The starting design is a 64-residue minibinder aimed at a bacterial endonuclease. Its third strand lies alongside a strand of the target, and its second helix rests against a neighbouring loop. All the structures and binding effects described here are computed, and none has been measured.

Target sequence: METEDCKGYIYILTTKDNNVLYIGSTVDLKRRLRQHKNGHTIFTHKYHLSKLVWYQEFASISNARIREKQMKKWNRQWKINIINKLNPHWTDLDL

Starting design: MFYTKEEVLKVAPKAAYVDLQEEPYGFILYLYNEEGIEIDSFEFGAKSKEAGYEIAIELLEEQQ

A model of the two together, with the target as the first chain:
């Protein structure tokens, strides 16, 4: 498997209160989500970054990483807009 | 209570330095390594930069 040429994903995680937005990319979205959900923190659930609210598959992980950098430069409202379009209730997509 | 970049760094052991940037719609917390390369970033809302540091500390504690 060639990591630069394999499929990739961009995803957005948020907290329970929908306040924190985190953008990442990965070749294996289910594995990455398990890592986020199985974190060591049990001190507060308020800031646990584990709710998947948006993702997009790309044919190339290299292109996904380029788009990830672009999306991190977007203002917050643009990120909220793409989430609202796909997932207007901000439910955990839970793969 | 008054929080600073130094206090944020105490809860971000993988980072060499951090930066909290105010944006029109919120804040972005950047983490950088010793080479100045961004290793992570988080975006959130807060009513002031002081509140932003408090949220950044709590958020980073949750990630550990």
């Amino acid at each position: 498997m060639e990591t630069e040429d394999c499929k990739g994903y961009i995803y957005i995680l948020t907290t329970k209160d929908n306040n924190v937005l985190y953008i990442g990319s990965t070749v294996d979205l289910k594995r990455r989500l398990r890592q986020h959900k199985n974190g060591h923190t049990i001190f507060t659930h308020k800031y646990h970054l584990s709710k998947l609210v948006w993702y997009q598959e790309f044919a190339s992980i290299s292109n996904a990483r380029i788009r990830e950098k672009q999306m991190k430069k977007w203002n917050r409202q643009w990120k909220i807009n793409i989430i609202n379009k796909l997932n207007p209730h901000w439910t955990d997509l839970d793969l | 209570m008054f929080y600073t970049k130094e206090e944020v760094l105490k809860v971000a052991p993988k980072a060499a330095y951090v930066d909290l940037q105010e944006e029109p719609y919120g804040f972005i917390l950047y983490l950088y390594n010793e080479e100045g390369i961004e290793i992570d970033s988080f975006e959130f809302g807060a009513k002031s930069k002081e509140a932003g540091y408090e949220i950044a500390i709590e958020l980073l504690e949750e990630q550990q």

The binder's E43 pairs backbone to backbone with the target's L21, and its side chain reaches the target's R76 and K79. Binder F42 covers target V20, Y22 and L49, while the second helix gathers around target Y47. Each variant edits the binder and is compared with the running best, initially this design.

## Variant 1: E62A

What does E62A, in the second helix, do?

Prediction: affinity rises, and the edit is kept. Both glutamate and alanine touch the target's Y47. The contact survives without the long, charged side chain, which suggests that a methyl group suits this spot better.

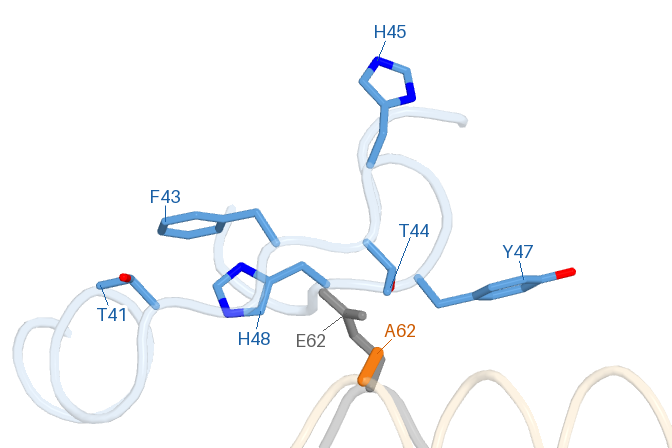
E62A beside the target's H45, Y47 and H48, with the old side chain gray, the new one orange and target residues blue. Throughout, dashed lines are the polar contacts of just the one model drawn; a bond that most other predictions lack is treated as absent in the text.

## Variant 2: F44P

How does F44P fare in the third strand?

Prediction: affinity falls sharply. Phenylalanine lies against the target's N19 and V20, but with proline the binder cannot be placed reliably. Proline lacks a backbone NH and restricts the chain's shape, so it probably distorts the pairing strand.

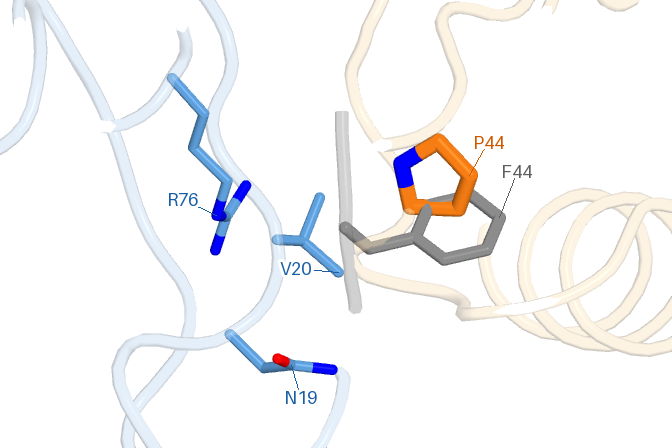
F44P with the target's N19, V20 and R76.

## Variant 3: E43D

What happens when E43D shortens an acid in that strand?

Prediction: affinity rises, making this the running best. Aspartate keeps the backbone pairing with target L21 and the salt bridge to K79, and adds a salt bridge and a backbone hydrogen bond to R76. The shorter acid seems better placed to serve both positive charges. Elsewhere, binder F42 gains contact with target V20, while binder Y25 leaves target N75 and R76.

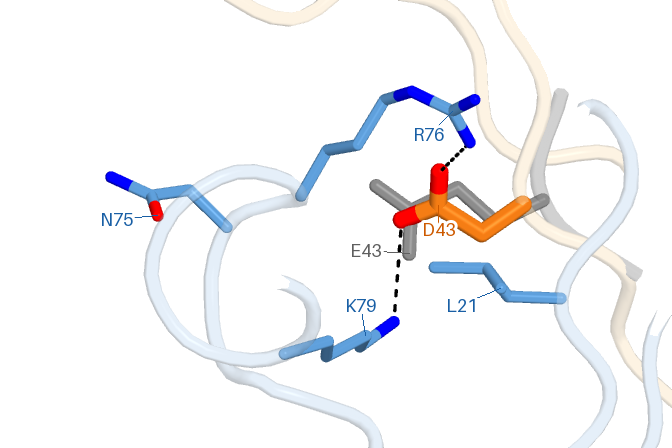
E43D with the target's L21, R76 and K79.

## Variant 4: D43E and E58D

What about D43E in the strand with E58D in the helix?

Prediction: affinity falls. Glutamate 43 gives up the salt bridge and hydrogen bond to target R76, while either acid at 58 touches target Y47. Undoing E43D is the likely cause, though the edits come together.

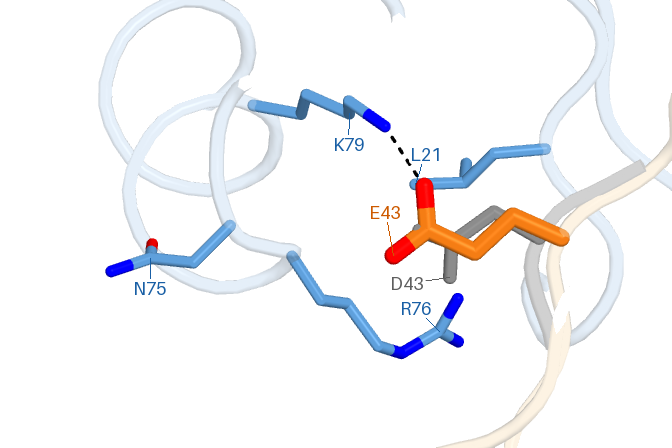
D43E with the target's L21, R76 and K79.

## Variant 5: A62H

How does A62H, a ring in the helix, compare?

Prediction: a large fall in affinity. Alanine sits against the target's H45 and Y47, with a backbone hydrogen bond to H40. Histidine keeps Y47 but trades the others for a hydrogen bond to target T44. Its bulk may shift how the helix meets this loop.

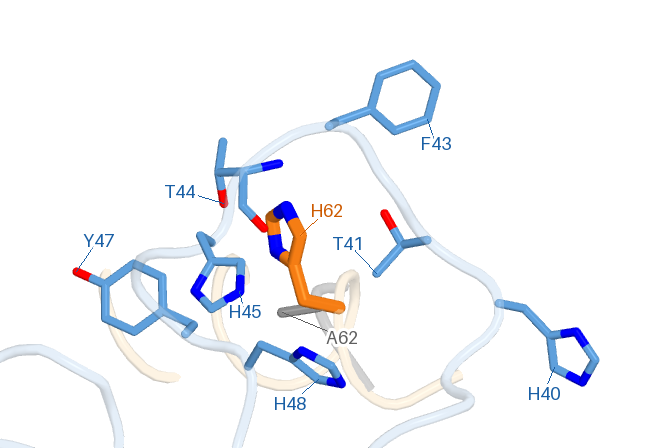
A62H with the target's H40, T44, H45 and Y47.

## Variant 6: D43E, F44A and A62I

What comes of combining D43E, F44A and A62I?

Prediction: affinity falls steeply, and no dependable binding arrangement emerges. The edits alter the acid facing target R76, remove the ring over V20 and enlarge the residue beside Y47. Their effects cannot be separated.

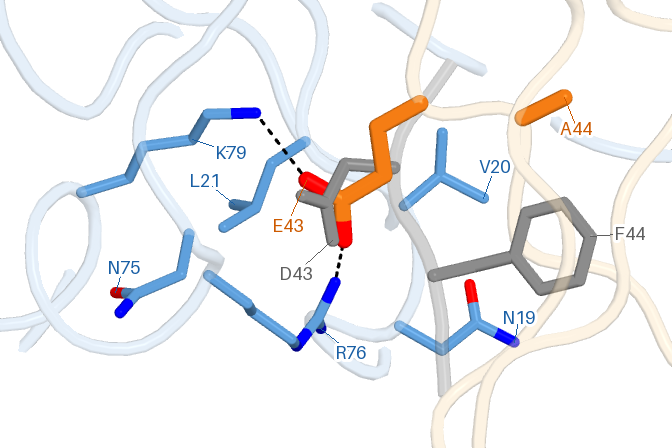
D43E and F44A with the target's N19, V20, R76 and K79.

## Variant 7: F42Y

Does the hydroxyl added by F42Y matter in the strand?

Prediction: affinity is about the same, so F42 stays. Either ring covers the target's V20, Y22 and L49, and the hydroxyl finds no evident partner.

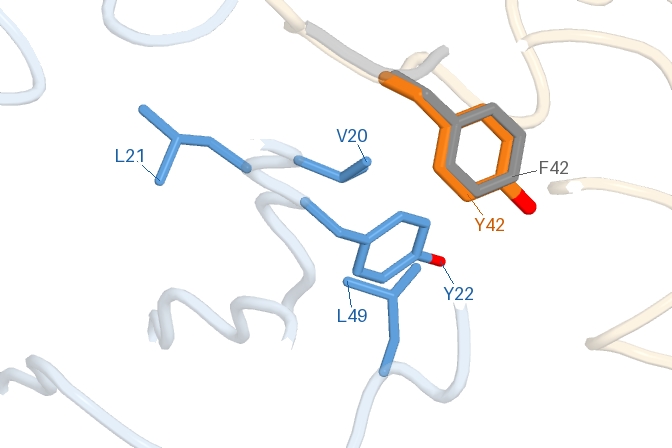
F42Y with the target's V20, Y22 and L49.

## Variant 8: G45K

What does G45K do further along the strand?

Prediction: affinity rises, and K45 is carried forward. The backbone hydrogen bond to target N19 remains, and lysine adds contact with R76. As both are positive, any benefit probably comes from lysine's hydrocarbon stem, or from replacing flexible glycine in a strand.

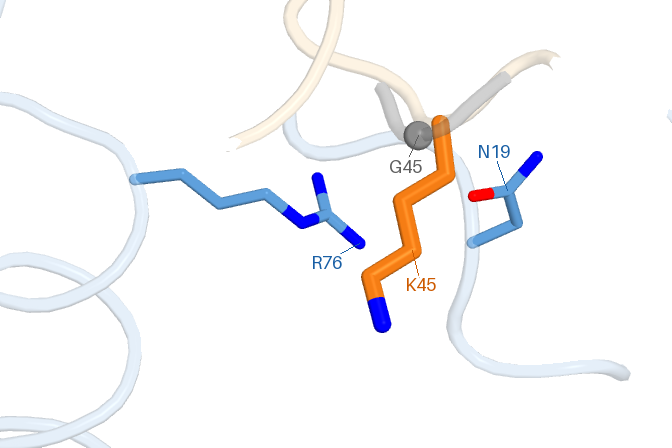
G45K with the target's N19 and R76.

## Variant 9: F42Y and I57A

How does F42Y fare alongside I57A in the helix?

Prediction: little changes in affinity, and neither edit is kept. Tyrosine matches phenylalanine's contacts, and neither residue at 57 steadily touches the target. Binder L59 loses target L49 at no apparent cost.

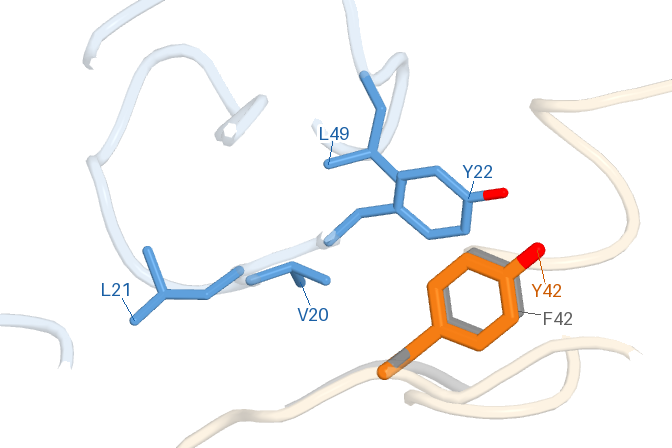
F42Y against the target's V20, Y22 and L49.

## Variant 10: L59V

What if L59V trims a hydrophobic residue in the helix?

Prediction: affinity holds roughly level, so L59 stays. Valine reaches the same target residues, V20, Y47 and L49, and is apparently large enough. Binder A62 gains target H48, while binder F42 loses L49.

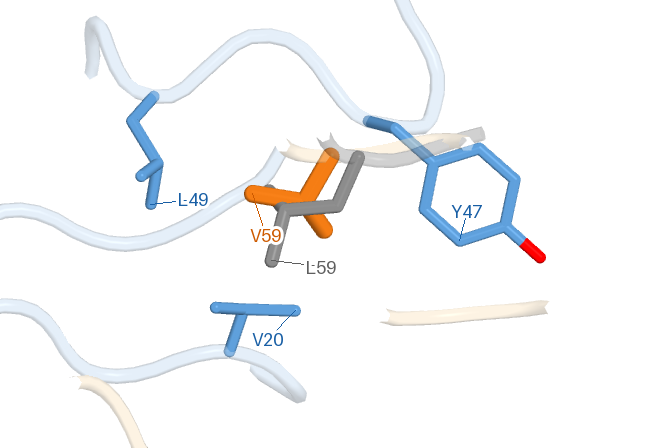
L59V with the target's V20, Y47 and L49.

## Variant 11: F42Y, F44I and L59V

What do F42Y, F44I and L59V do together?

Prediction: affinity rises, and all three join the running best. Y42 and V59 preserve their predecessors' contacts, while I44 keeps target V20 and releases N19. Binder K45 leaves target R76 and now pairs backbone to backbone with N19, and binder D43 settles against L21. Isoleucine favors strands and may improve the pairing, but F44I is never tested alone, so the gain belongs to the combination.

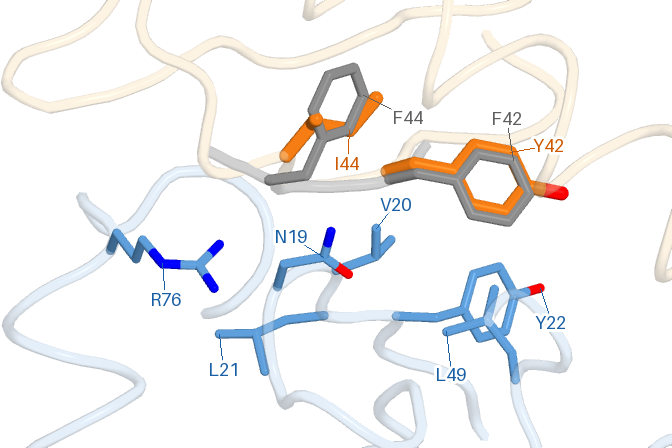
F42Y and F44I with the target's N19, V20, Y22 and L49.

## Variant 12: Y42S

Where does Y42S, a small polar residue in the strand, lead?

Prediction: affinity falls a long way, and the binder's position becomes uncertain. Serine is presumably too small and polar to cover the target's V20, Y22 and L49 as tyrosine does.

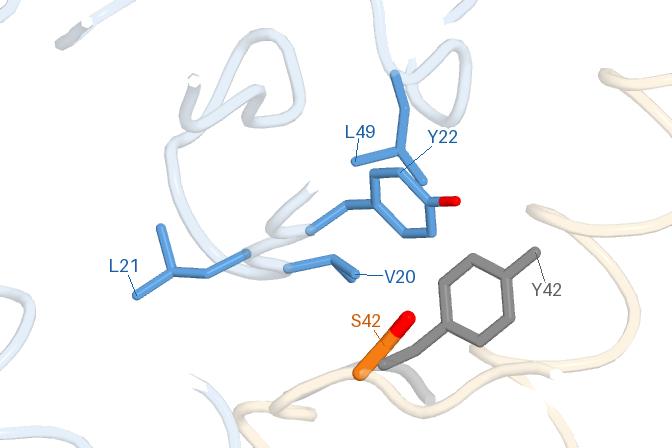
Y42S, laid onto the earlier design's pose, with the target's V20, Y22 and L49.

## Variant 13: Y42H

And what of Y42H, a different ring?

Prediction: again a large fall in affinity, with no trustworthy placement. Histidine is aromatic, but smaller and more polar than tyrosine. The target's patch around V20 and L49 seems to need a broad hydrophobic face.

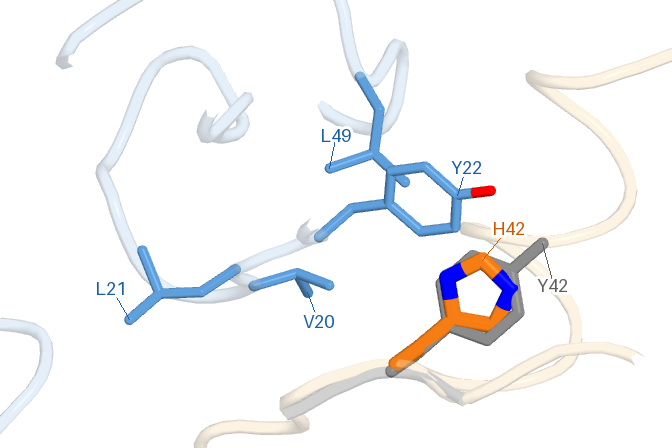
Y42H, laid onto the earlier design's pose, with the target's V20, Y22 and L49.

## Variant 14: K45D and A62I

How do K45D in the strand and A62I in the helix fare?

Prediction: affinity falls. Aspartate retains the pairing with target N19. Isoleucine still touches target H45, Y47 and H48 but lacks alanine's backbone hydrogen bond to H48, and binder Q63 loses target L49. Crowding at 62 would fit the histidine result, though K45D may also contribute.

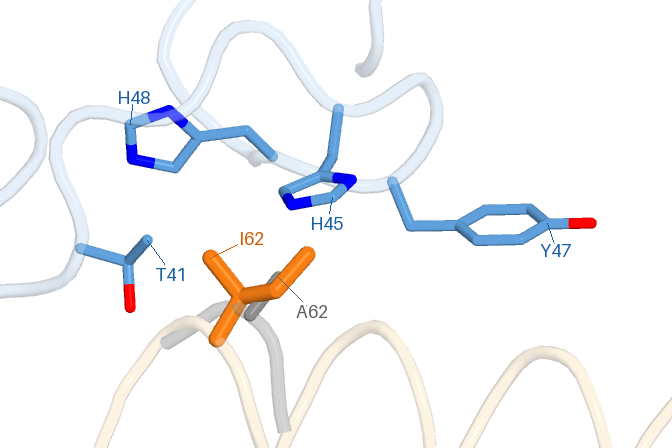
A62I with the target's H45, Y47 and H48.

## Variant 15: E58D

What does E58D do by itself in the helix?

Prediction: affinity is essentially unchanged, so E58 stays. Aspartate keeps target Y47, touches H45 and hydrogen-bonds to the backbone of K46 and Y47. Binder D40 gains a salt bridge to target K72, while binder Q63 loses target L49. Extra contacts need not mean higher predicted affinity.

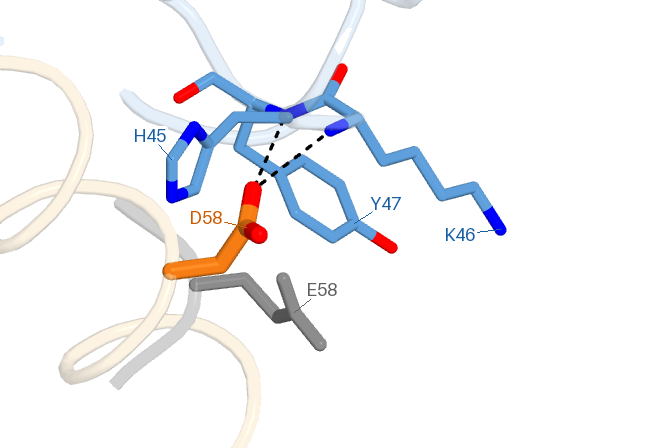
E58D with the target's H45, K46 and Y47.

## Variant 16: E58K and L60I

What about E58K with L60I, both in the helix?

Prediction: affinity rises, and both edits are kept. Lysine touches target Y47 as glutamate does, and neither residue at 60 makes steady contact, so the local contacts do not explain the gain. Further away, target K72 gains a salt bridge from binder E38 and a hydrogen bond to its backbone from binder Y30, while binder I55 and V59 lose target Y47 and V20 respectively. The binder may sit a little differently, but neither edit can be singled out.

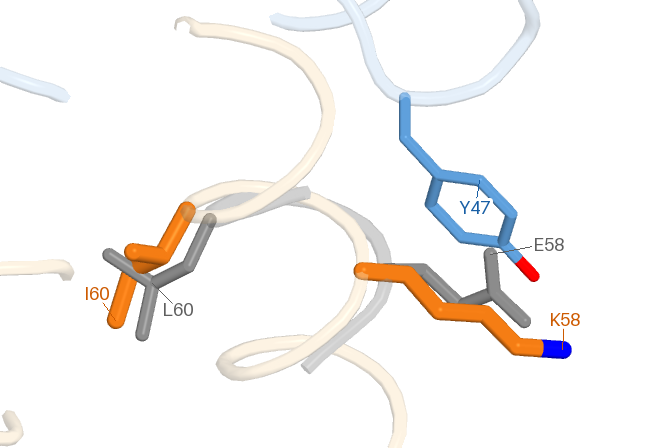
E58K and L60I with the target's Y47.

## Variant 17: S41E

How does S41E, another acid in the strand, compare?

Prediction: affinity falls. Serine only grazes the target's L21, Y22 and K72. Glutamate leans on K72 without forming a salt bridge, and binder Y30 loses its hydrogen bond to that residue's backbone. The longer side chain may get in the way.

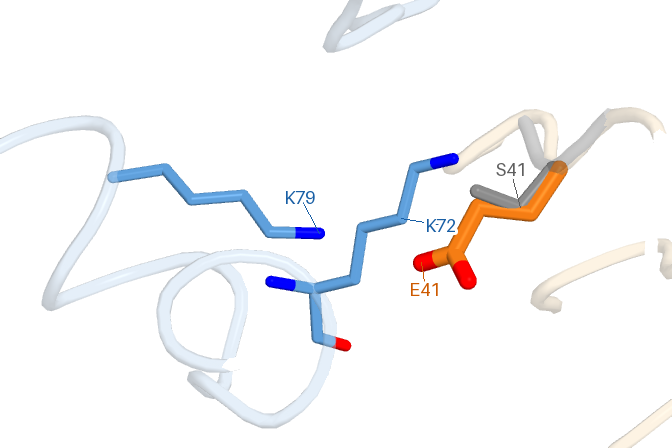
S41E with the target's K72 and K79.

## Variant 18: E38R and Y42A

What happens with E38R in a loop and Y42A in the strand?

Prediction: affinity falls heavily. Arginine loses the salt bridge to target K72, and alanine hardly reaches target V20, L21 and Y22. Binder Y30 also loses its bond to K72, and binder D43 its bonds to target R76. Losing the ring fits the other results at 42, but the charge reversal could add to the damage.

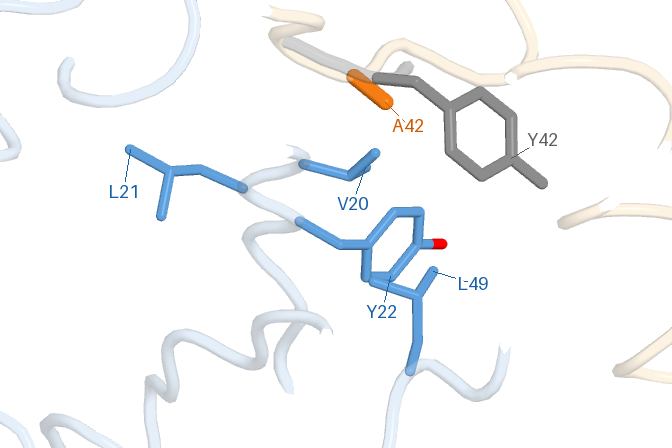
Y42A with the target's V20, Y22 and L49.

## Variant 19: Y42F and Q64F

What do Y42F in the strand and Q64F at the C-terminus do?

Prediction: affinity falls. Phenylalanine 42 keeps target V20, Y22 and L49, while position 64 goes from brushing target N38 to brushing H40. The earlier ties at 42 cast suspicion on Q64F, but the contacts offer no clear explanation.

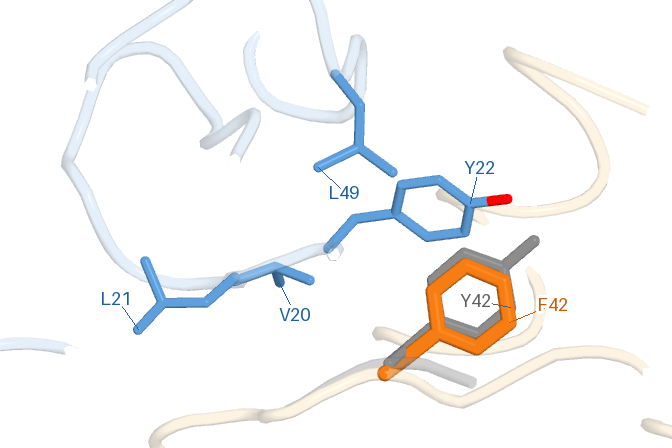
Y42F with the target's V20, Y22 and L49.

## The overall best

Variant 16 is the overall best, carrying F42Y, E43D, F44I, G45K, E58K, L59V, L60I and E62A. Its predicted affinity is far above the starting design's, and its interface is modelled with confidence.

Final design: MFYTKEEVLKVAPKAAYVDLQEEPYGFILYLYNEEGIEIDSYDIKAKSKEAGYEIAIKVIEAQQ

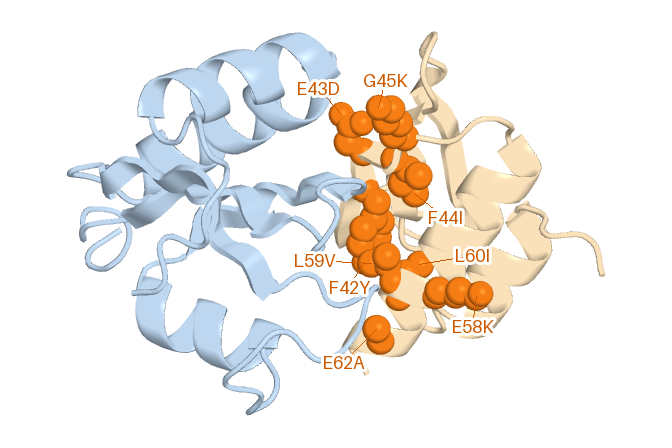
The final complex, with the target pale blue, the binder pale orange and side chains that differ from the start as orange spheres.

## What this target wants

The predictions favor a binder strand that pairs with the target's N19 and L21. Along it, position 42 needs tyrosine or phenylalanine over target V20, Y22 and L49, and 43 does best as aspartate, bridging target R76 and K79. Position 44 suits a sizeable hydrophobic residue against target V20, and lysine beats glycine at 45.

In the helix facing target Y47, they favor alanine at 62, accept leucine or valine at 59, and support lysine at 58 together with I60. The best design also holds target K72 through binder Y30 and E38.

They argue against proline at 44, small or more polar residues at 42, glutamate at 41 and bulk at 62.